Mutating a minibinder against the acyl carrier protein AcpXL

The target is AcpXL, an acyl carrier protein from Pseudomonas, although the sequence used here may represent only one domain. Its binding site is a mostly helical stretch in which valine, isoleucine and methionine side chains lie among aspartates and glutamates.

Target sequence: MSASVTEICIESEVIKLLSGYFSTIQRKISRHSRLVEDLNLDSVDVVEIIMIVDEAFNVELPSHEVEAWRSVVDIIHSVEAARGA

Starting binder, 92 residues: MSKKEAKKIQNELIKELEEQIENLKNYEYDEDDENPEARVFEFVFKNLRKIRKKMRKLRKKGLLSKSKERKLERLLDEYRREARELFREIEQ

Computed backbone of the complex, before any changes:
Amino acid sequence: MSASVTEICIESEVIKLLSGYFSTIQRKISRHSRLVEDLNLDSVDVVEIIMIVDEAFNVELPSHEVEAWRSVVDIIHSVEAARGA
Amino acid sequence: MSKKEAKKIQNELIKELEEQIENLKNYEYDEDDENPEARVFEFVFKNLRKIRKKMRKLRKKGLLSKSKERKLERLLDEYRREARELFREIEQ
């Protein structure tokens, strides 16, 4: 079992949230997009993304877990872990 | 809650955010801190989370007026700019 229906829903919603946050980005965002290299995230962006994700998924992501984020898939996995998917 | 009480709560939130902007401008480093970037991150994170939660609560109750919401958003933009400046200073 590589991916579940729950994982697919979380992925699409995370990408939707990030697309809304980066509304001025001319690039398509995918699970493989790198946070720094492709999306130009800085520390304030990370704080904002945590809060947007926390609200959307009704979770509370710890700041230490987010420090390890490298790509969008890491965000997806953090949400999955927080929700017990 | 009365319209008068909601206005007072909104004004208190504005004052709190203005104070937090000043706290960023006057942020004091601990010389013994091995990771000041992590401390600043947590400081910014905690403050923004608090402010946004209060705004969300007011918005859900229909108690956040359009004019106050615009002012809070402008102050949040200022807070984020000051936070970015602080991170730049630390990262050099």
């Amino acid at each position: 079992m590589s991916a579940s229906v729950t994982e697919i829903c979380i992925e699409s919603e995370v990408i939707k949230l990030l697309s809304g946050y980066f509304s001025t980005i001319q690039r398509k965002i995918s699970r493989h997009s790198r946070l720094v290299e492709d999306l130009n995230l800085d520390s304030v962006d990370v704080v904002e993304i945590i809060m947007i994700v926390d609200e959307a998924f009704n979770v509370e992501l710890p700041s230490h877990e987010v420090e390890a984020w490298r790509s969008v898939v890491d965000i997806i996995h953090s949400v999955e872990a927080a929700r017990g998917a | 809650m009365s319209k008068k009480e909601a206005k007072k709560i909104q004004n208190e939130l504005i004052k709190e955010l203005e104070e937090q902007i000043e706290n960023l401008k006057n942020y004091e480093y601990d010389e013994d801190d091995e990771n000041p970037e992590a401390r600043v991150f947590e400081f910014v994170f905690k403050n923004l989370r608090k402010i946004r939660k209060k705004m969300r609560k007011l918005r859900k109750k229909g108690l956040l007026s359009k004019s106050k919401e615009r002012k809070l958003e402008r102050l949040l933009d200022e807070y984020r700019r000051e936070a970015r400046e602080l991170f730049r200073e630390i990262e050099q």

Every structure and outcome described here comes from computational prediction, and none has been measured.

The starting binder meets the target with two helices. On helix 2, F41, F45 and L48 together cover the target's V46, V47, I50 and M51, while binder R49 and R52 pair with acidic side chains. On helix 3, R80, R84 and F87 gather around the target's V44, and the two arginines also form salt bridges. Each variant is built from the best design so far and compared with it.

1. R56→Y, on helix 2, is predicted to make no real difference. The arginine only grazes the target's E55, and the tyrosine finds no lasting partner, so there seems to be little to lose or gain. The starting design stays.

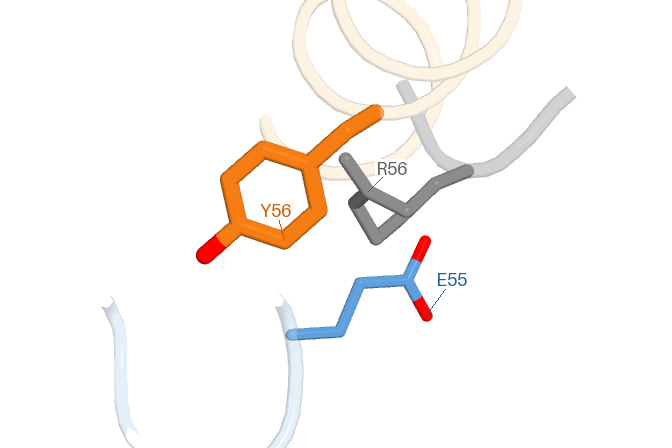
R56→Y beside target E55, with the old side chain in gray, the new one in orange and the target's residues in blue. These views use one predicted model apiece and draw its polar contacts as dashes; some don't hold up in repeat predictions, and the text doesn't count them.

2. R49→Q on helix 2 and A83→K on helix 3 are predicted to destabilize the complex severely. Beforehand, R49 forms salt bridges with the target's D54 and E60, and A83 lightly touches target V44. The variant cannot be placed reliably on the target, so its contacts are unknown. Losing a charge beside two acids could be costly, as could crowding a lysine against a valine, but the effects cannot be separated. Both mutations are dropped.

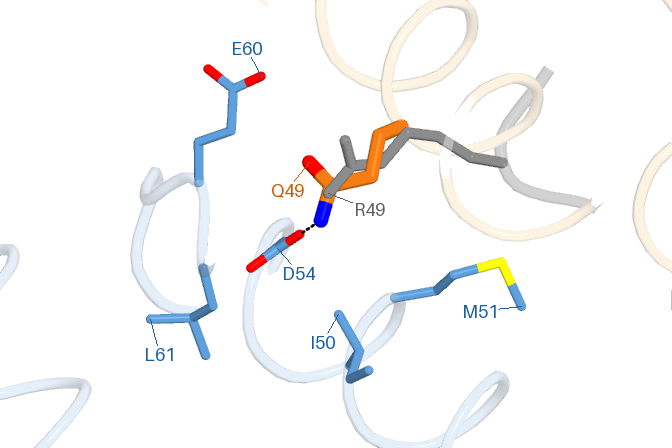
R49→Q with target I50, M51, D54, E60 and L61.

3. K53→R on helix 2, together with R80→L on helix 3, is expected to help. Where K53 has no consistent partner, R53 makes a salt bridge with target E60. L80 gives up the arginine's salt bridge with target E48 but still rests against that residue and target V44, and the binder's own V44 now meets target V47. The benefit may come from the new ion pair, the more hydrophobic surface or both. This variant becomes the best design so far.

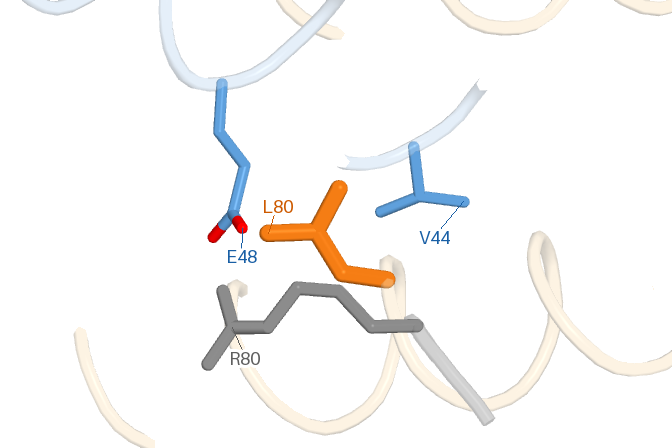
R80→L next to target V44 and E48.

4. F45→L, on helix 2, is predicted to stabilize the complex. In the best design so far, the phenylalanine lies against the target's I50, M51 and S63, whereas leucine keeps only I50. The contacts alone do not explain the gain, though a smaller hydrophobic side chain may let the surfaces settle together more easily. L45 is carried forward.

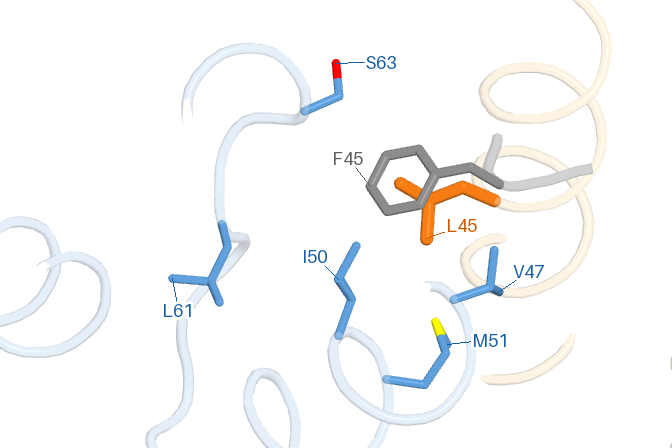
F45→L among target V47, I50, M51, L61 and S63.

5. The helix 2 mutations F41→L, L48→I and R49→Q are expected to hurt. F41 sits against the target's V46, V47 and I50, while L41 only skims the surface. I48 retains the contact with target M51. Q49 preserves a hydrogen bond to the backbone of target L61, but leaves M51 and trades the salt bridge with D54 for a hydrogen bond. Among other shifts, binder R84 loses its salt bridges with target D42 and D45. Looser packing and weaker charge pairing are both plausible causes, and none of the mutations is kept.

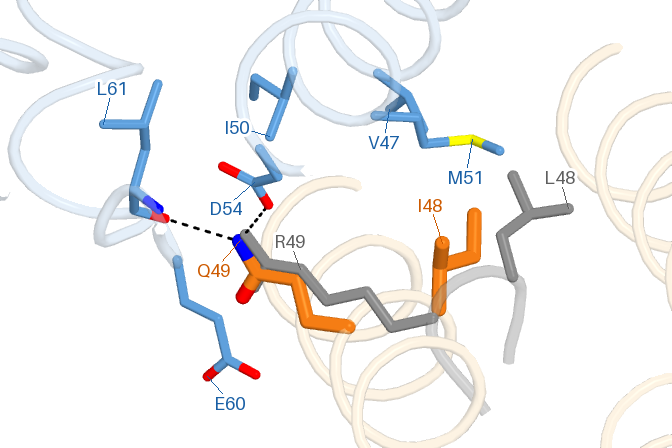
R49→Q and L48→I with target V47, I50, M51, D54, E60 and L61.

6. E42→H, on helix 2, is predicted to be harmless but no help. The glutamate brushes target S63, and the histidine holds no steady contact. Binder L80 also slips off target V44, at no evident cost. The best design so far is unchanged.

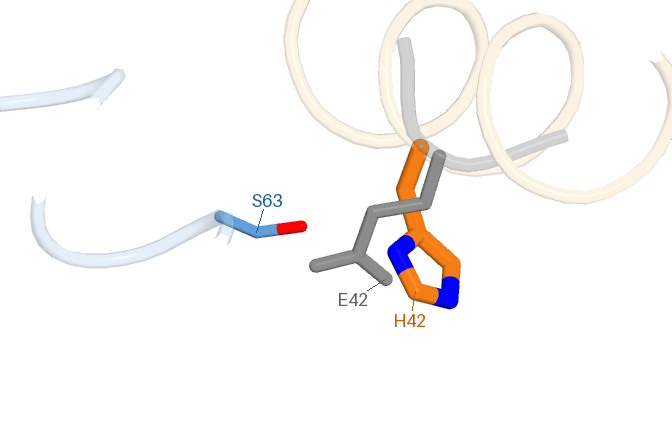
E42→H near target S63.

7. Combining E16→L on helix 1 with E89→K and E91→N on helix 3 is expected to have little effect. Of the original residues, only E91 reaches the target, with a faint touch on S43, and none of the replacements engages it. These positions probably lie too far outside the interface for their charges to matter much. The mutations are set aside.

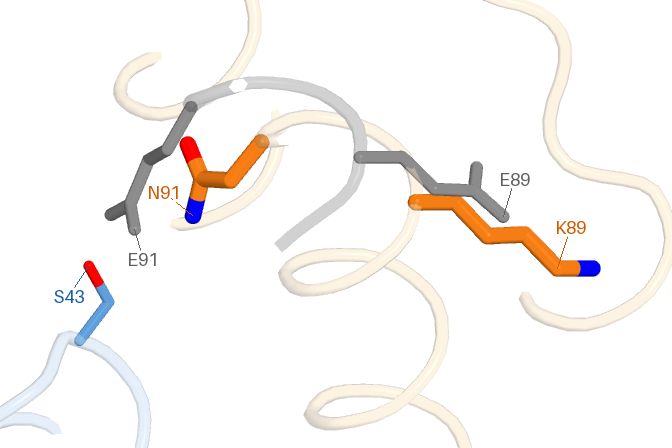
E91→N and E89→K, shown with target S43.

8. R56→Y, now made in a binder carrying L45, R53 and L80, is again predicted to be neutral. As before, a marginal contact with target E55 disappears and the ring gains nothing steady in its place. R56 stays.

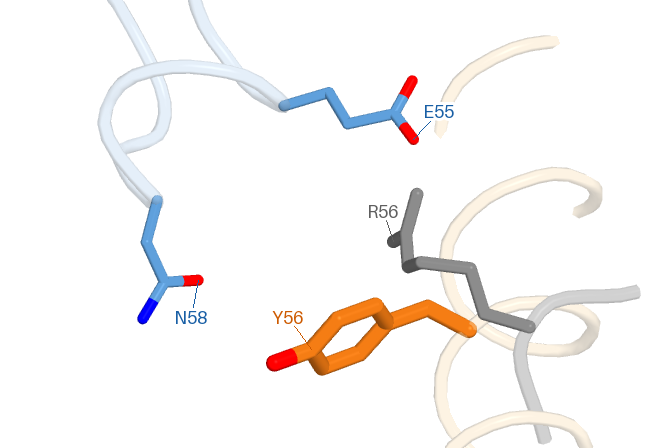
R56→Y with target E55 and N58.

9. R49→Y, on helix 2, is predicted to be harmful. The tyrosine lies against the target's I50, M51, D54 and E60 and keeps the hydrogen bond to the L61 backbone, but it cannot reproduce arginine's salt bridge with D54. Other contacts rearrange: binder R56 picks up target D54, and binder R84 exchanges target D45 for E48. Since this is a lone mutation, it suggests that broader packing at position 49 is a poor substitute for a flexible, positively charged side chain. The arginine is retained.

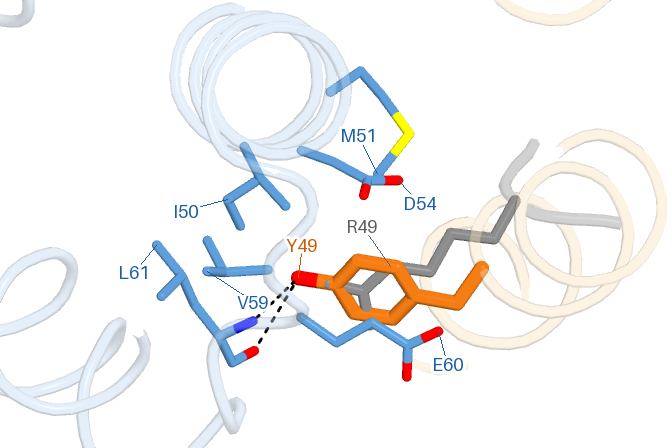
R49→Y among target I50, M51, D54, V59, E60 and L61.

10. E42→I and V44→E on the binder's helix 2, with L80→H on helix 3, are expected to hurt badly. I42 makes only glancing contact with target S63 and E67. E44 still sits against target V47, and H80 keeps the leucine's neighbors, target V44 and E48, while adding a hydrogen bond to the latter. Because the contacts survive, the likelier problem is their chemistry: a carboxylate and a polar ring now face valines, and the carboxylate also approaches an acidic protein. No single mutation can be blamed, and all are discarded.

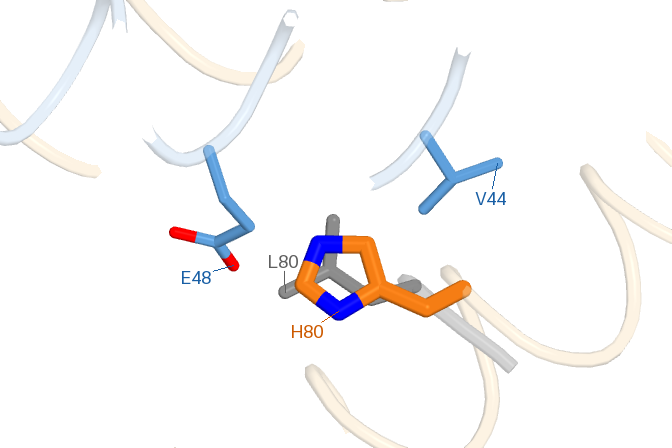
L80→H beside target V44 and E48.

11. Q10→A on helix 1, E42→L on helix 2 and L76→K on helix 3 are predicted to be helpful. Positions 10 and 76 have no stable contact with the target before or after. E42 barely reaches target S63, whereas L42 rests against target E67, and binder R52 gains a salt bridge with target D54 and a hydrogen bond to the M51 backbone. Replacing an acid near E67 with a side chain that can pack there is an appealing explanation, although L42 is never tested alone. All three mutations enter the best design so far.

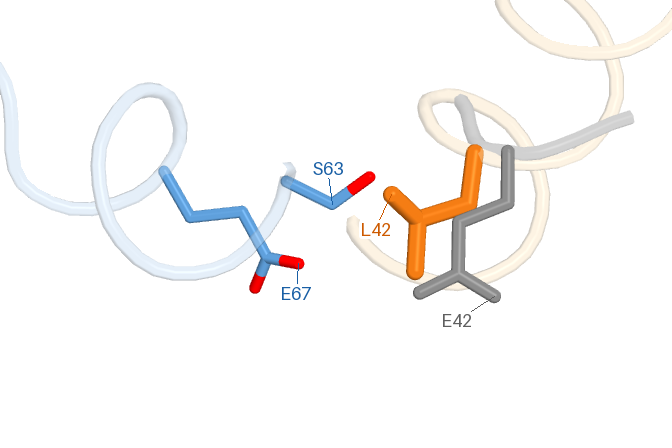
E42→L with target S63 and E67.

12. On helix 3, L80→M and F87→H are predicted to destabilize the complex greatly. Position 80 shifts from target V44 to V47 while staying on E48. Position 87 stays on target V44 but moves from S43 to D42. Helix 2 loosens as well, with binder F41, L42 and V44 parting from target V66, E67 and V47, respectively. A smaller, more polar ring or a longer side chain at 80 may alter how the whole binder sits. Neither mutation is kept.

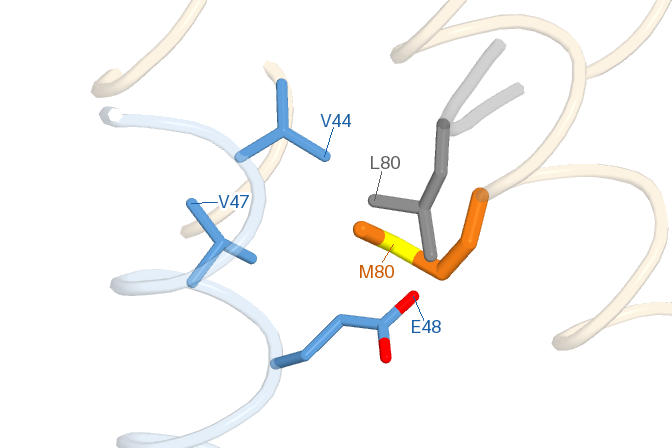
L80→M next to target V44, V47 and E48.

13. F41→E, on helix 2, is predicted to be very harmful. The phenylalanine spans the target's V46, V47, I50, V66 and E67. Glutamate loses all of these and contacts only target S43, to which it makes a hydrogen bond. That bond apparently cannot make up for uncovering a hydrophobic patch and bringing negative charge to an acidic site. F41 remains.

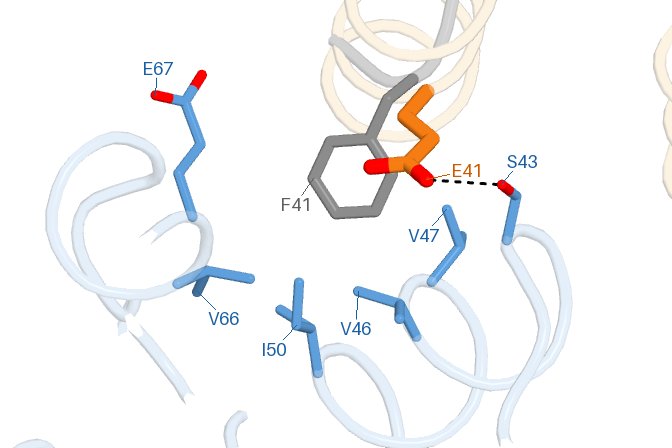
F41→E with target S43, V46, V47, I50, V66 and E67.

14. P36→A and M55→K, both on helix 2, are expected neither to help nor to hurt. Neither position holds on to the target in either form. Nearby, binder R52 loses its bonds to target D54 and the M51 backbone, while binder R59 gains a salt bridge with target E55, changes that may roughly cancel. The variant is not adopted.

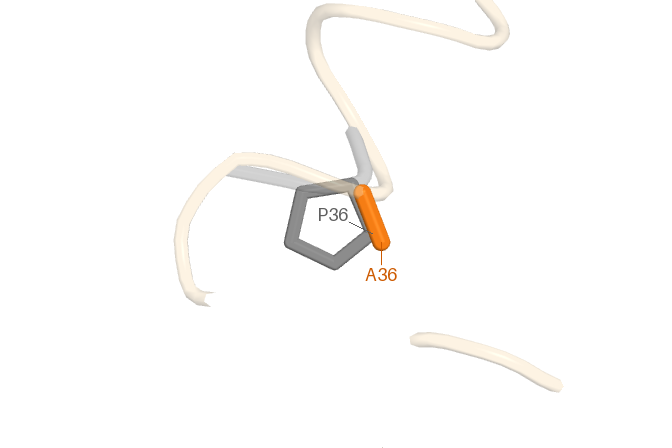
P36→A, with no target residue near enough to be drawn.

15. P36→A alone is predicted to leave stability about where it is. Proline and alanine differ considerably in the backbone shapes they allow, but neither makes steady contact with the target from this early part of helix 2. The proline stays.

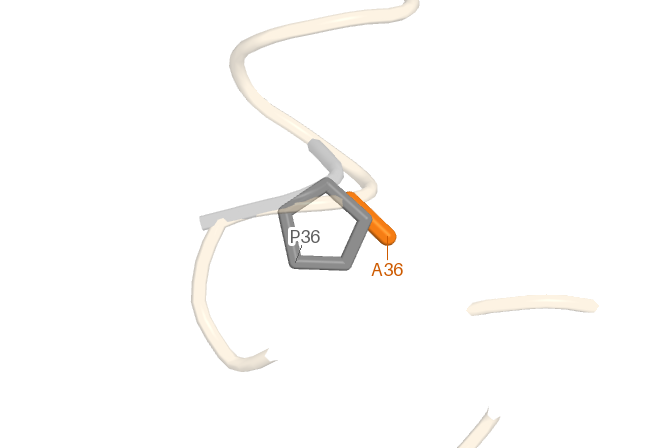
P36→A in close-up, without any target residue in range.

16. R52→N on helix 2, with A83→S and R84→H on helix 3, is predicted to destabilize the complex. R52 forms salt bridges with target D54 and E55 and a hydrogen bond to the M51 backbone, while the shorter asparagine scarcely reaches M51. H84 stays against target V44 but lacks the arginine's salt bridges with D42 and D45. Serine, like alanine, just brushes target V44. The lost ion pairs on both helices are the most likely cause, though their shares are unknown. The mutations are dropped.

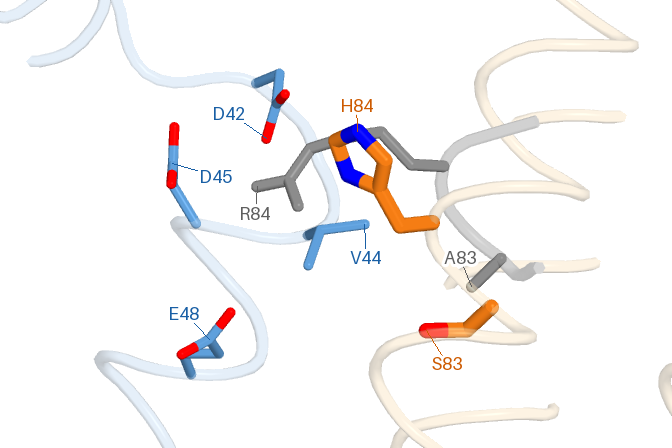
R84→H and A83→S with target D42, V44, D45 and E48.

17. A83→I, on helix 3, is expected to hurt. Isoleucine makes fuller contact with target V44 than alanine does, but binder F41 loses target I50 and V66, and binder L42 loses target E67. The added bulk may act as a wedge, gaining a local contact at the expense of the neighboring helix. A83 is retained.

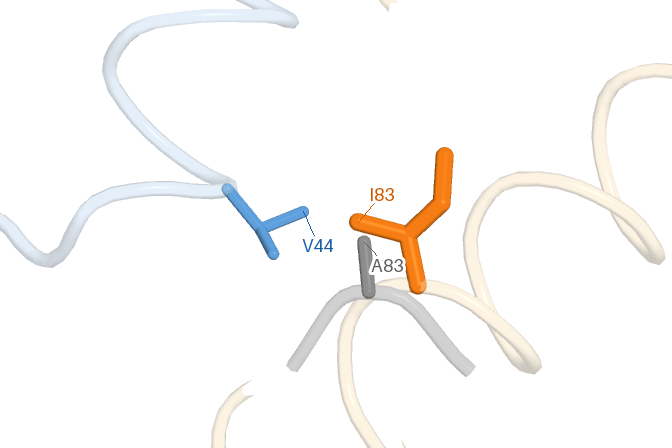
A83→I beside target V44.

The best design overall is variant 11, which carries Q10→A, E42→L, F45→L, K53→R, L76→K and R80→L. It is predicted to form a much more stable complex than the starting binder, and its interface is modelled with confidence.

Final binder: MSKKEAKKIANELIKELEEQIENLKNYEYDEDDENPEARVFLFVLKNLRKIRRKMRKLRKKGLLSKSKERKLERLKDEYLREARELFREIEQ

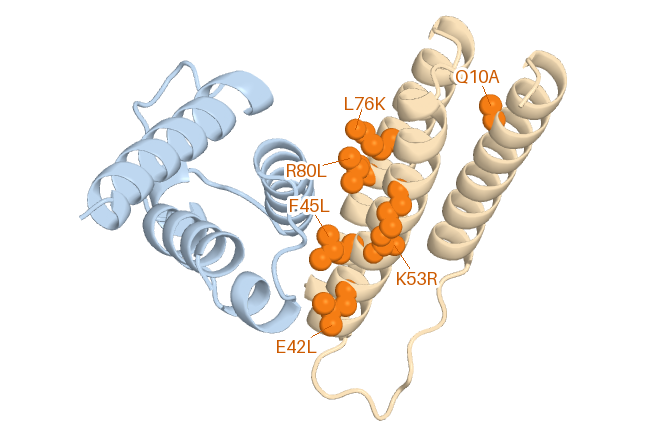
The whole final complex, with the target in pale blue, the binder in pale orange and the side chains that differ from the start as orange spheres.

Against this target, the predictions favor a hydrophobic center bordered by arginines. On helix 2, the binder's large F41 ring covers target V46, V47, I50, V66 and E67. Binder L42, V44, L45 and L48 meet target E67, V47, I50 and M51, respectively, with leucine preferred over phenylalanine at 45. On helix 3, L80 and F87 flank target V44, and alanine suits binder position 83 better than bulky isoleucine.

Around that center, the predictions favor long, positive side chains that reach the target's acids: binder R49 to D54, R52 to D54 and E55, R53 to E60, and R84 to D42 and D45. The case is clearest for R49, since the others change only alongside further mutations. Binder R56 also pairs with target E55 in the final model, although tyrosine is tolerated there in earlier designs.

The predictions argue against an acid at binder position 41, an uncharged replacement at 49 and added bulk at 83. Less directly, they disfavor an acid at binder position 44, histidine at 80 or 87, and shorter, neutral side chains at 52 and 84. An extra contact is not enough by itself: the side chain should match the chemistry it faces and leave both helices seated on the target.